# Designing a minibinder against a MaoC family dehydratase

An arginine stands out at this site, carrying a long, charged side chain at the head of a target strand that runs on through two glycines and three glutamates to a phenylalanine. The target is a MaoC family dehydratase from the Terrabacteria group, and the binder has 89 residues.

Target sequence: MADEPMVTPEARAMIGMETRRDVGVVYRKEAQRWAAAVGDVNPRYFDEDAAREQGFRDTPIPPLFVSQVMQGVTIRDNLRPDGIPARGSGDIPLNNANRRLAGGEEYEFLAPIYPGDTLTAVSRIANIEEKTGRSGRFVVITRETTYTNQDGVVVVRGRLSTIAN

Starting binder: MPPPFKIKKEFTVLSEEDGVDDDGRRYRRLHVHVRITVTDSDGNAYVRNEEIDVIVYLDENDNELIGSATVTDFSADLPVVPILHQYDR

Predicted starting complex, target first:
């Protein structure tokens, strides 16, 4: 009897499924305070003259601000009674693969982002693939997110993988 | 660092150990290697390797609760900032 596939028909049907999120307006002081707090203190983020000397039309936001602050930080309304976060909505149903571990993250920063920009994120499940490794079978879930500004310019593209086993 | 550029993080679990915290909650400590690569617009790659600990709480069935299983731990993100700062100055 062949082993049951880890990727269910329900999970396979989720490949290509997109979700849209209005990330919102980029606020100058919020980005600057975050940059200072994490030590990302290039003058381009704080001083318009420095930014212009470096070829920017205004102080750009630091790149990690989008991925760390604006990347779908949500209210923790999925808490268990003991206060620990539950498994998030949109989890992918798999057979014999209950564990979820980060596999990797890749972000392409394609254009500057400025205070006053309004960003929209479109995420999709790009692939769900069973693989065999040294410790047995596992699944790689790949999600892609594209951030677009008010002018239709793609500013950031992310590719995130999760290992299920 | 002015666009375009790329930041890549690769995670490898080196070891795991289970424990119980002071409130009796069961957890798993993951010792994780993180390889961070920043690639600038000229194709130059700047690499930093870090090891971090990740705490993941367990439910009654030893399932890891997602909230701490991802590399959204602030300590995993801080090593990227020095890379950007160091090479963008």

All structures and outcomes here come from computation, so treat them as plausible but untested predictions.

At the start, the binder's first strand pairs with the target's Gly103 to Phe109, while binder Glu16 and Glu64 form salt bridges with that arginine, Arg99. Each variant is built on the current lead, initially the starting binder, and compared with it.

## The first strand and the N-terminus

Grafting K8L+I66V onto the current lead leaves its predicted grip about unchanged. Leucine rests against target Glu106 just as lysine does, suggesting that the charge matters little there. The shorter Val66 gives up target Arg87 and only grazes Ala86. Neither mutation is kept.

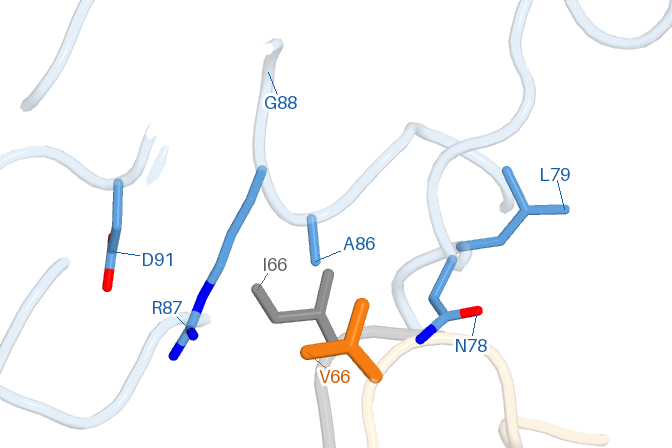
I66V near target Ala86 and Arg87, with the old side chain in gray, the new one in orange and target residues in blue. The close-ups each come from a single predicted structure, whose polar contacts are dashed; some don't hold up in repeat predictions, and the text doesn't count them.

With K9R+F11M+V81A+L84Q, predicted binding comes out far weaker. Arg9 preserves the salt bridge to target Glu105, but Met11 loses phenylalanine's snug fit over the target's Ala102, Gly104 and Glu105, along with the backbone bond to Gly103. Glycines leave a flat surface that probably suits a ring. Gln84 also lets go of target Leu64 and the binder moves, so the blame may be shared.

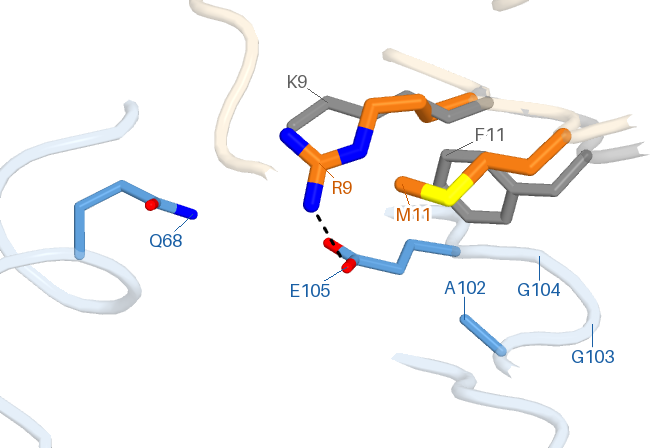
K9R and F11M beside the target's Ala102 to Glu105.

For M1E+P2W+I7Y+V71Y, the computed call is much worse. Trp2 gains the target's Phe56, Pro60, Pro63 and Pro112, and Tyr7 adds Leu64, while Glu1 and Tyr71 contribute little. However, binder Pro3 loses target Pro112, and binder Phe11 loses Glu105. The added bulk may disturb neighboring contacts.

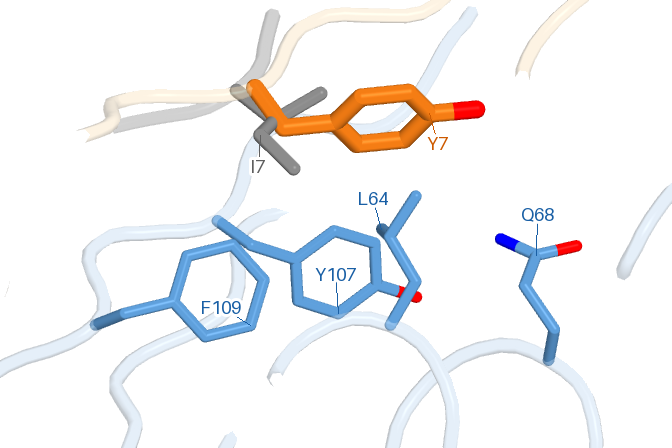
I7Y among target Leu64, Tyr107 and Phe109.

The M1Y+E16W+L30R+E60D variant is a drop, predicted to bind worse. Tyr1 settles among the target's Arg44, Tyr45 and Phe56, Arg30 reaches Leu101, and position 60 stays off the interface. But both salt bridges to target Arg99, from binder positions 16 and 64, disappear. Trading an acid for tryptophan and adding an arginine plausibly makes this area less welcoming to a positive charge.

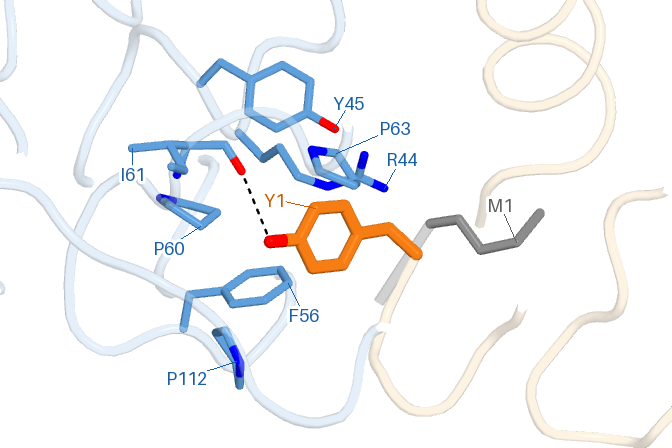
M1Y near target Arg44, Tyr45, Phe56 and Pro63.

## The first and fifth strands

F5Y+E16T+H85S+D88S: modelled binding deteriorates sharply. Tyr5 keeps phenylalanine's contacts with target Pro63 and Phe109, and the serines hydrogen bond to the target's Asp40, Asn42 and Arg44. Those bonds may not repay the lost salt bridges from binder position 16 to Arg99 and from 88 to Arg44. Binder Phe11 also loses its backbone bond to Gly103.

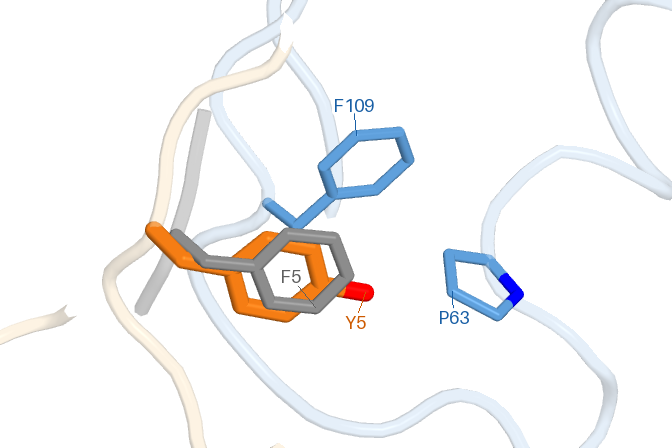
F5Y against target Pro63 and Phe109.

Adding K9M+P79V+Q86V+D88S improves the predicted grip, and all four carry into the new lead. Met9 gives up the salt bridge to target Glu105 but keeps the backbone pairing and lies against Glu105 and Tyr107. Val79 and Val86, at previously idle positions, meet the target's Asp40 and Leu101. Ser88 trades the Arg44 salt bridge for a bond from its backbone to target Arg80.

The binder resettles, with its His85 now paired to target Ala102. Valine favors strands and might help this arrangement, though no mutation is isolated.

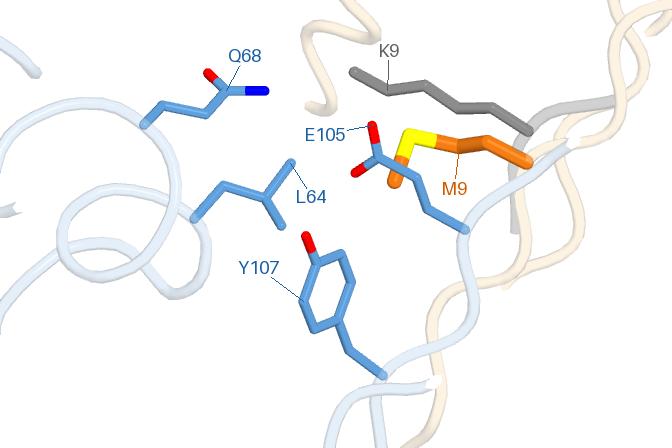
K9M near target Leu64, Glu105 and Tyr107.

With K6G+I7W+V79Y+H85I, predicted binding falls far below the current lead's. Gly6 has no side chain to lay on target Glu108 and probably loosens the strand. Trp7 exchanges target Pro63 for Tyr107, Tyr79 leaves Asp40 for Leu64 and Gln68, and Ile85 loses the Ala102 pairing. The binder shifts, pulling its Pro3 off the target's Leu110, Ala111 and Pro112.

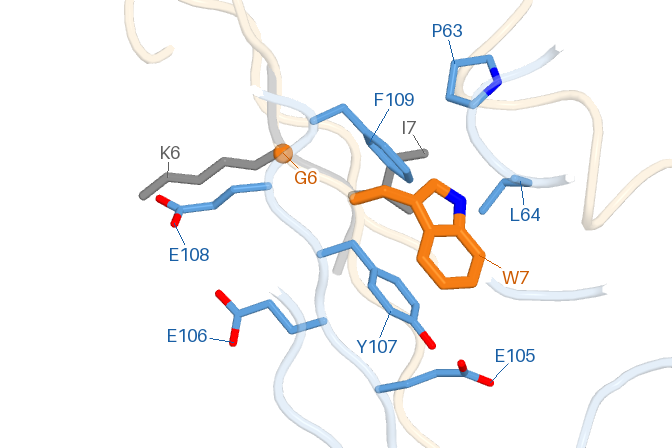
I7W and K6G beside target Pro63, Leu64 and Glu105 to Phe109.

For F5Y+H85T, the computed call is better, and both join the lead. Tyr5 still touches target Pro63 and Phe109, and Thr85 retains the backbone pairing with Ala102. Binder Pro2 picks up Phe56, while Asp77 loses a bond to target Asn42. These small changes do not clearly explain the gain, although threonine generally suits strands. Tyr5's earlier poor showing probably reflects the mutations accompanying it.

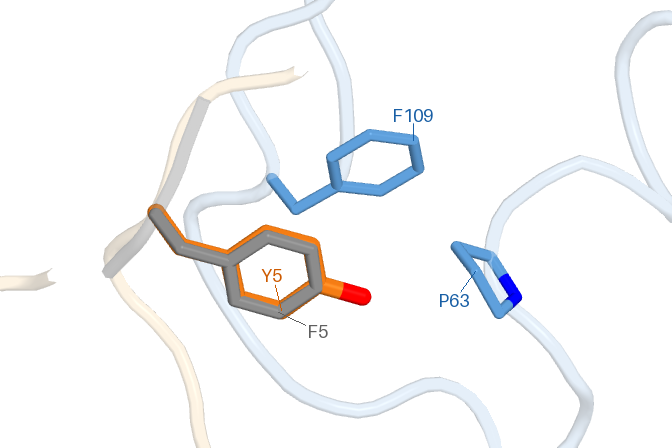
F5Y with target Pro63 and Phe109.

## The N-terminal arm and the loops

The P3D+K8P+L30F+R89K variant is a drop, predicted to be far worse, with no reliable placement on the target. In the lead, binder Pro3 nestles against the target's Leu110, Ala111 and Pro112, a nonpolar patch ill suited to aspartate. Proline at position 8 could distort the paired strand. Binder Leu30 only brushes Arg99, and Arg89 pairs its backbone with target Asn98, but what their replacements do is unknown.

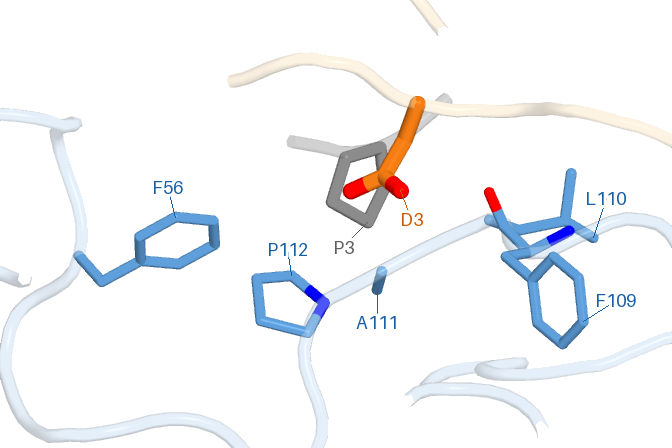
P3D at the target's Leu110, Ala111 and Pro112.

Y5F+E16F+E64D+V86I: predicted binding deteriorates severely. Phe5 makes the same contacts as tyrosine. The clearer loss is at target Arg99, since Phe16 cannot form a salt bridge and Asp64, one carbon shorter than glutamate, no longer makes one. Ile86 also leaves target Leu101 as the binder repositions.

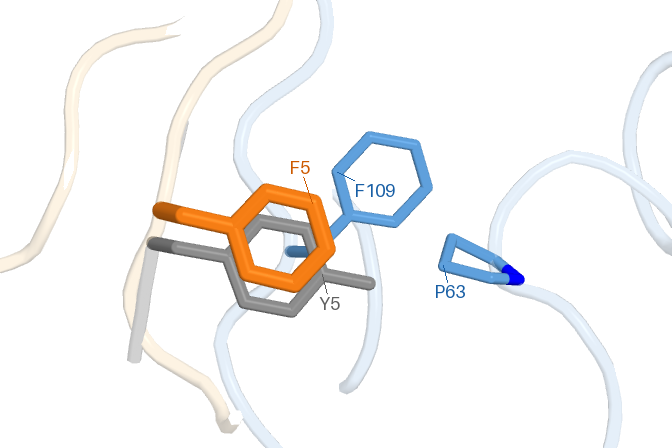
Y5F beside target Pro63 and Phe109.

Grafting P2G+F11V+D77A+V79I onto the current lead greatly loosens its modelled grip. Every replaced residue loses contact: Gly2 hardly reaches target Phe56, Ala77 forfeits aspartate's salt bridge and backbone bond to Arg44, and Ile79 leaves Asp40. Val11, like methionine before it, only skims the target's Ala102 and Gly103, again suggesting that this surface favors a broad ring.

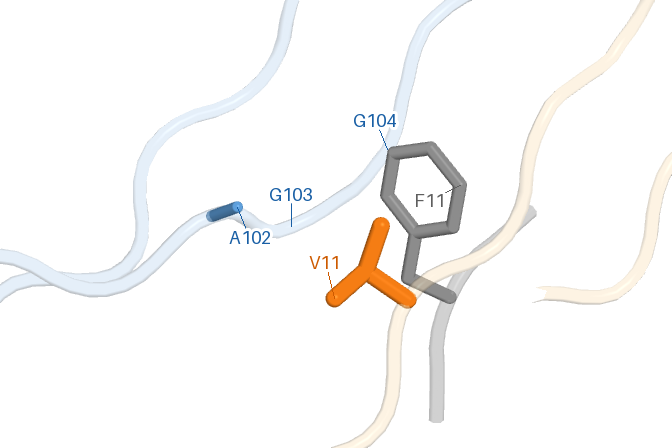
F11V over target Ala102, Gly103 and Gly104.

With P2L+T72V, predicted binding comes out about equal, so the lead stands. Leu2 covers target Gly55 as well as Phe56, while position 72 remains at the fringe of target Val38. The extra contact brings no evident gain.

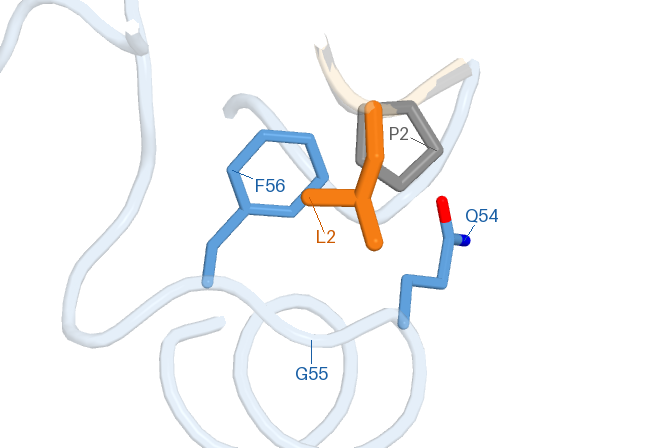
P2L near target Gln54, Gly55 and Phe56.

For I7P+M9K, the computed call is much worse, and the binder finds no convincing position. Binder Ile7 normally touches target Pro63 and Phe109 and pairs its backbone with Tyr107. Proline lacks the amide hydrogen used in strand pairing, making it the likelier culprit. Lysine sacrifices Met9's nonpolar character beside target Leu64 and Tyr107, but the starting binder docks with it.

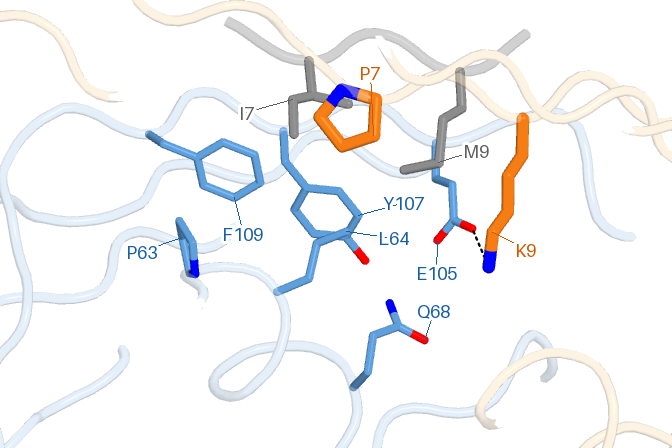
I7P and M9K near target Pro63, Leu64, Glu105 and Tyr107.

## Both sides of the target strand

The P2L+I52T+P82A+L84V variant is a keeper, predicted to bind better, and becomes the lead. Leu2 again covers target Gly55 and Phe56. Thr52 and Ala82 stay clear of the target, and Val84, like leucine, only grazes Ala102. Elsewhere, binder Leu65 gains target Asp82 and binder Arg89 bonds to target Arg87.

Because P2L made no difference alongside T72V, the other mutations probably matter. Removing a proline and adding a valine could regularize the fifth strand, but the contacts cannot confirm that.

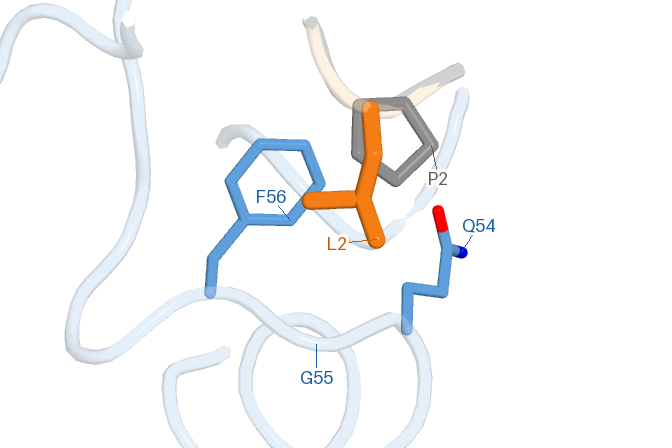
P2L beside target Gly55 and Phe56.

P3T+K6Y+V86E+Y87H: modelled binding deteriorates drastically, leaving no dependable docked structure. The mutations alter Pro3's fit at the target's Leu110 to Pro112 and Lys6's contact with Glu108. They also put a charge where binder Val86 meets Leu101, and shrink Tyr87, which lies against target Ile84 and pairs with Arg100. Any of these could be responsible.

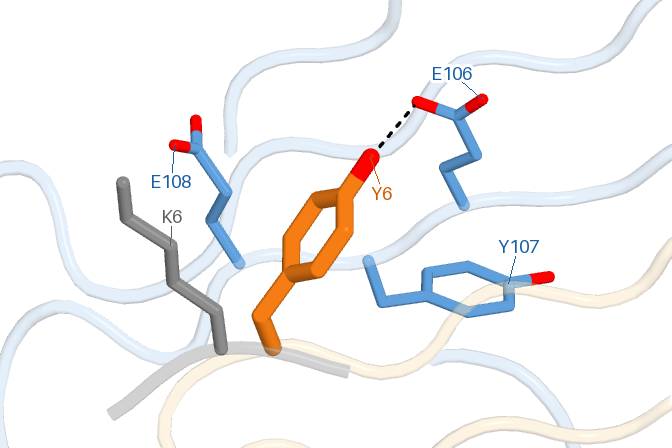
K6Y beside target Glu106, Tyr107 and Glu108.

Adding I7Y+L30Y+L78D+I83T weakens the predicted grip by a wide margin. Tyr30 and Thr83 gain hydrogen bonds to the target's Arg99 and Gln68, but Tyr7 and Asp78 both abandon target Pro63. Along the first strand, binder Lys6 loses Glu108, Met9 loses Leu64, and Phe11 loses its bond to Gly103. A large ring at position 7 may be crowding the pairing.

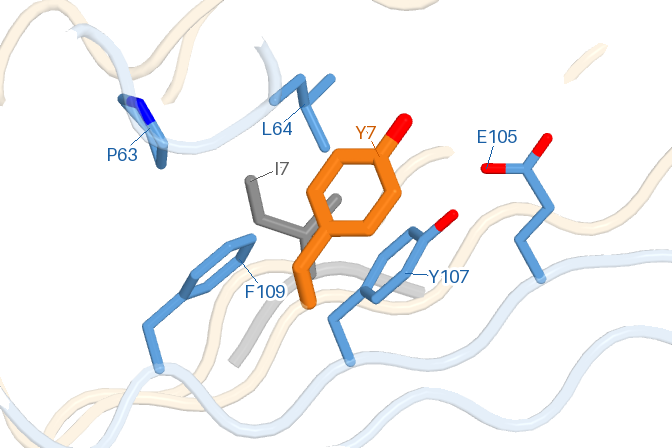
I7Y among target Pro63, Leu64, Tyr107 and Phe109.

With V13L+R28W+L30I+D77S, predicted binding comes out weaker. Trp28 replaces a like charge beside target Arg99 with direct contact, and binder Asp18 gains a salt bridge there, while Leu13 and Ile30 offer little. Ser77 keeps the backbone bond to target Arg44 but loses the salt bridge. That loss, plus binder Val86 leaving Arg99 and Tyr87 leaving Ile84, may outweigh the gains.

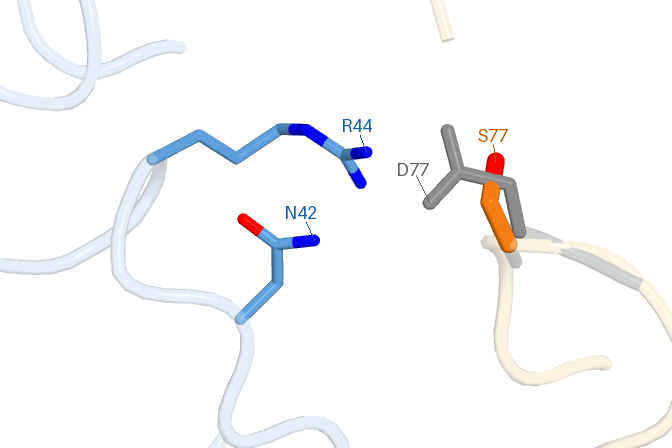
D77S near target Asn42 and Arg44.

## The whole interface

The best design is the lead from P2L+I52T+P82A+L84V, which also carries F5Y, K9M, P79V, H85T, Q86V and D88S. It has a confidently modelled interface and is predicted to bind far better than the start.

Final binder: MLPPYKIKMEFTVLSEEDGVDDDGRRYRRLHVHVRITVTDSDGNAYVRNEETDVIVYLDENDNELIGSATVTDFSADLVVVAIVTVYSR

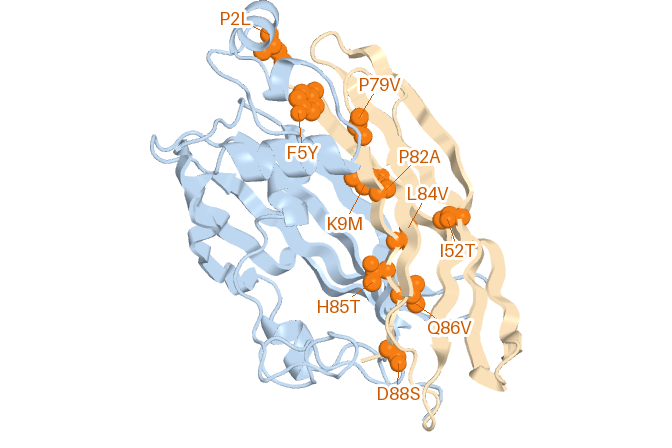
The final complex, with the target in pale blue, the binder in pale orange and side chains that differ from the start as orange spheres.

The predictions favor backbone pairing along the target's Asn98 to Phe109, using binder positions 5, 7, 9 and 11 in the first strand and 85, 87 and 89 near the C-terminus. Most mutations come in groups, so individual preferences remain inferences.

On the binder, the favored side chains are proline at 3 against the target's Leu110 to Pro112, tyrosine at 5 and isoleucine at 7 against Pro63 and Phe109, methionine at 9 beside Leu64, and phenylalanine at 11 over the glycines. Near the C-terminus, the best design uses threonine at 85, valine at 86 against Leu101, and tyrosine at 87 against Ile84. Acids complete the interface, with glutamates at 16 and 64 for target Arg99 and aspartate at 77 for Arg44.

The predictions disfavor proline or glycine in the middle of the first strand, large rings at 7, polar replacements at 3, nonaromatic residues at 11, and giving up those acids, even when other contacts are gained in exchange.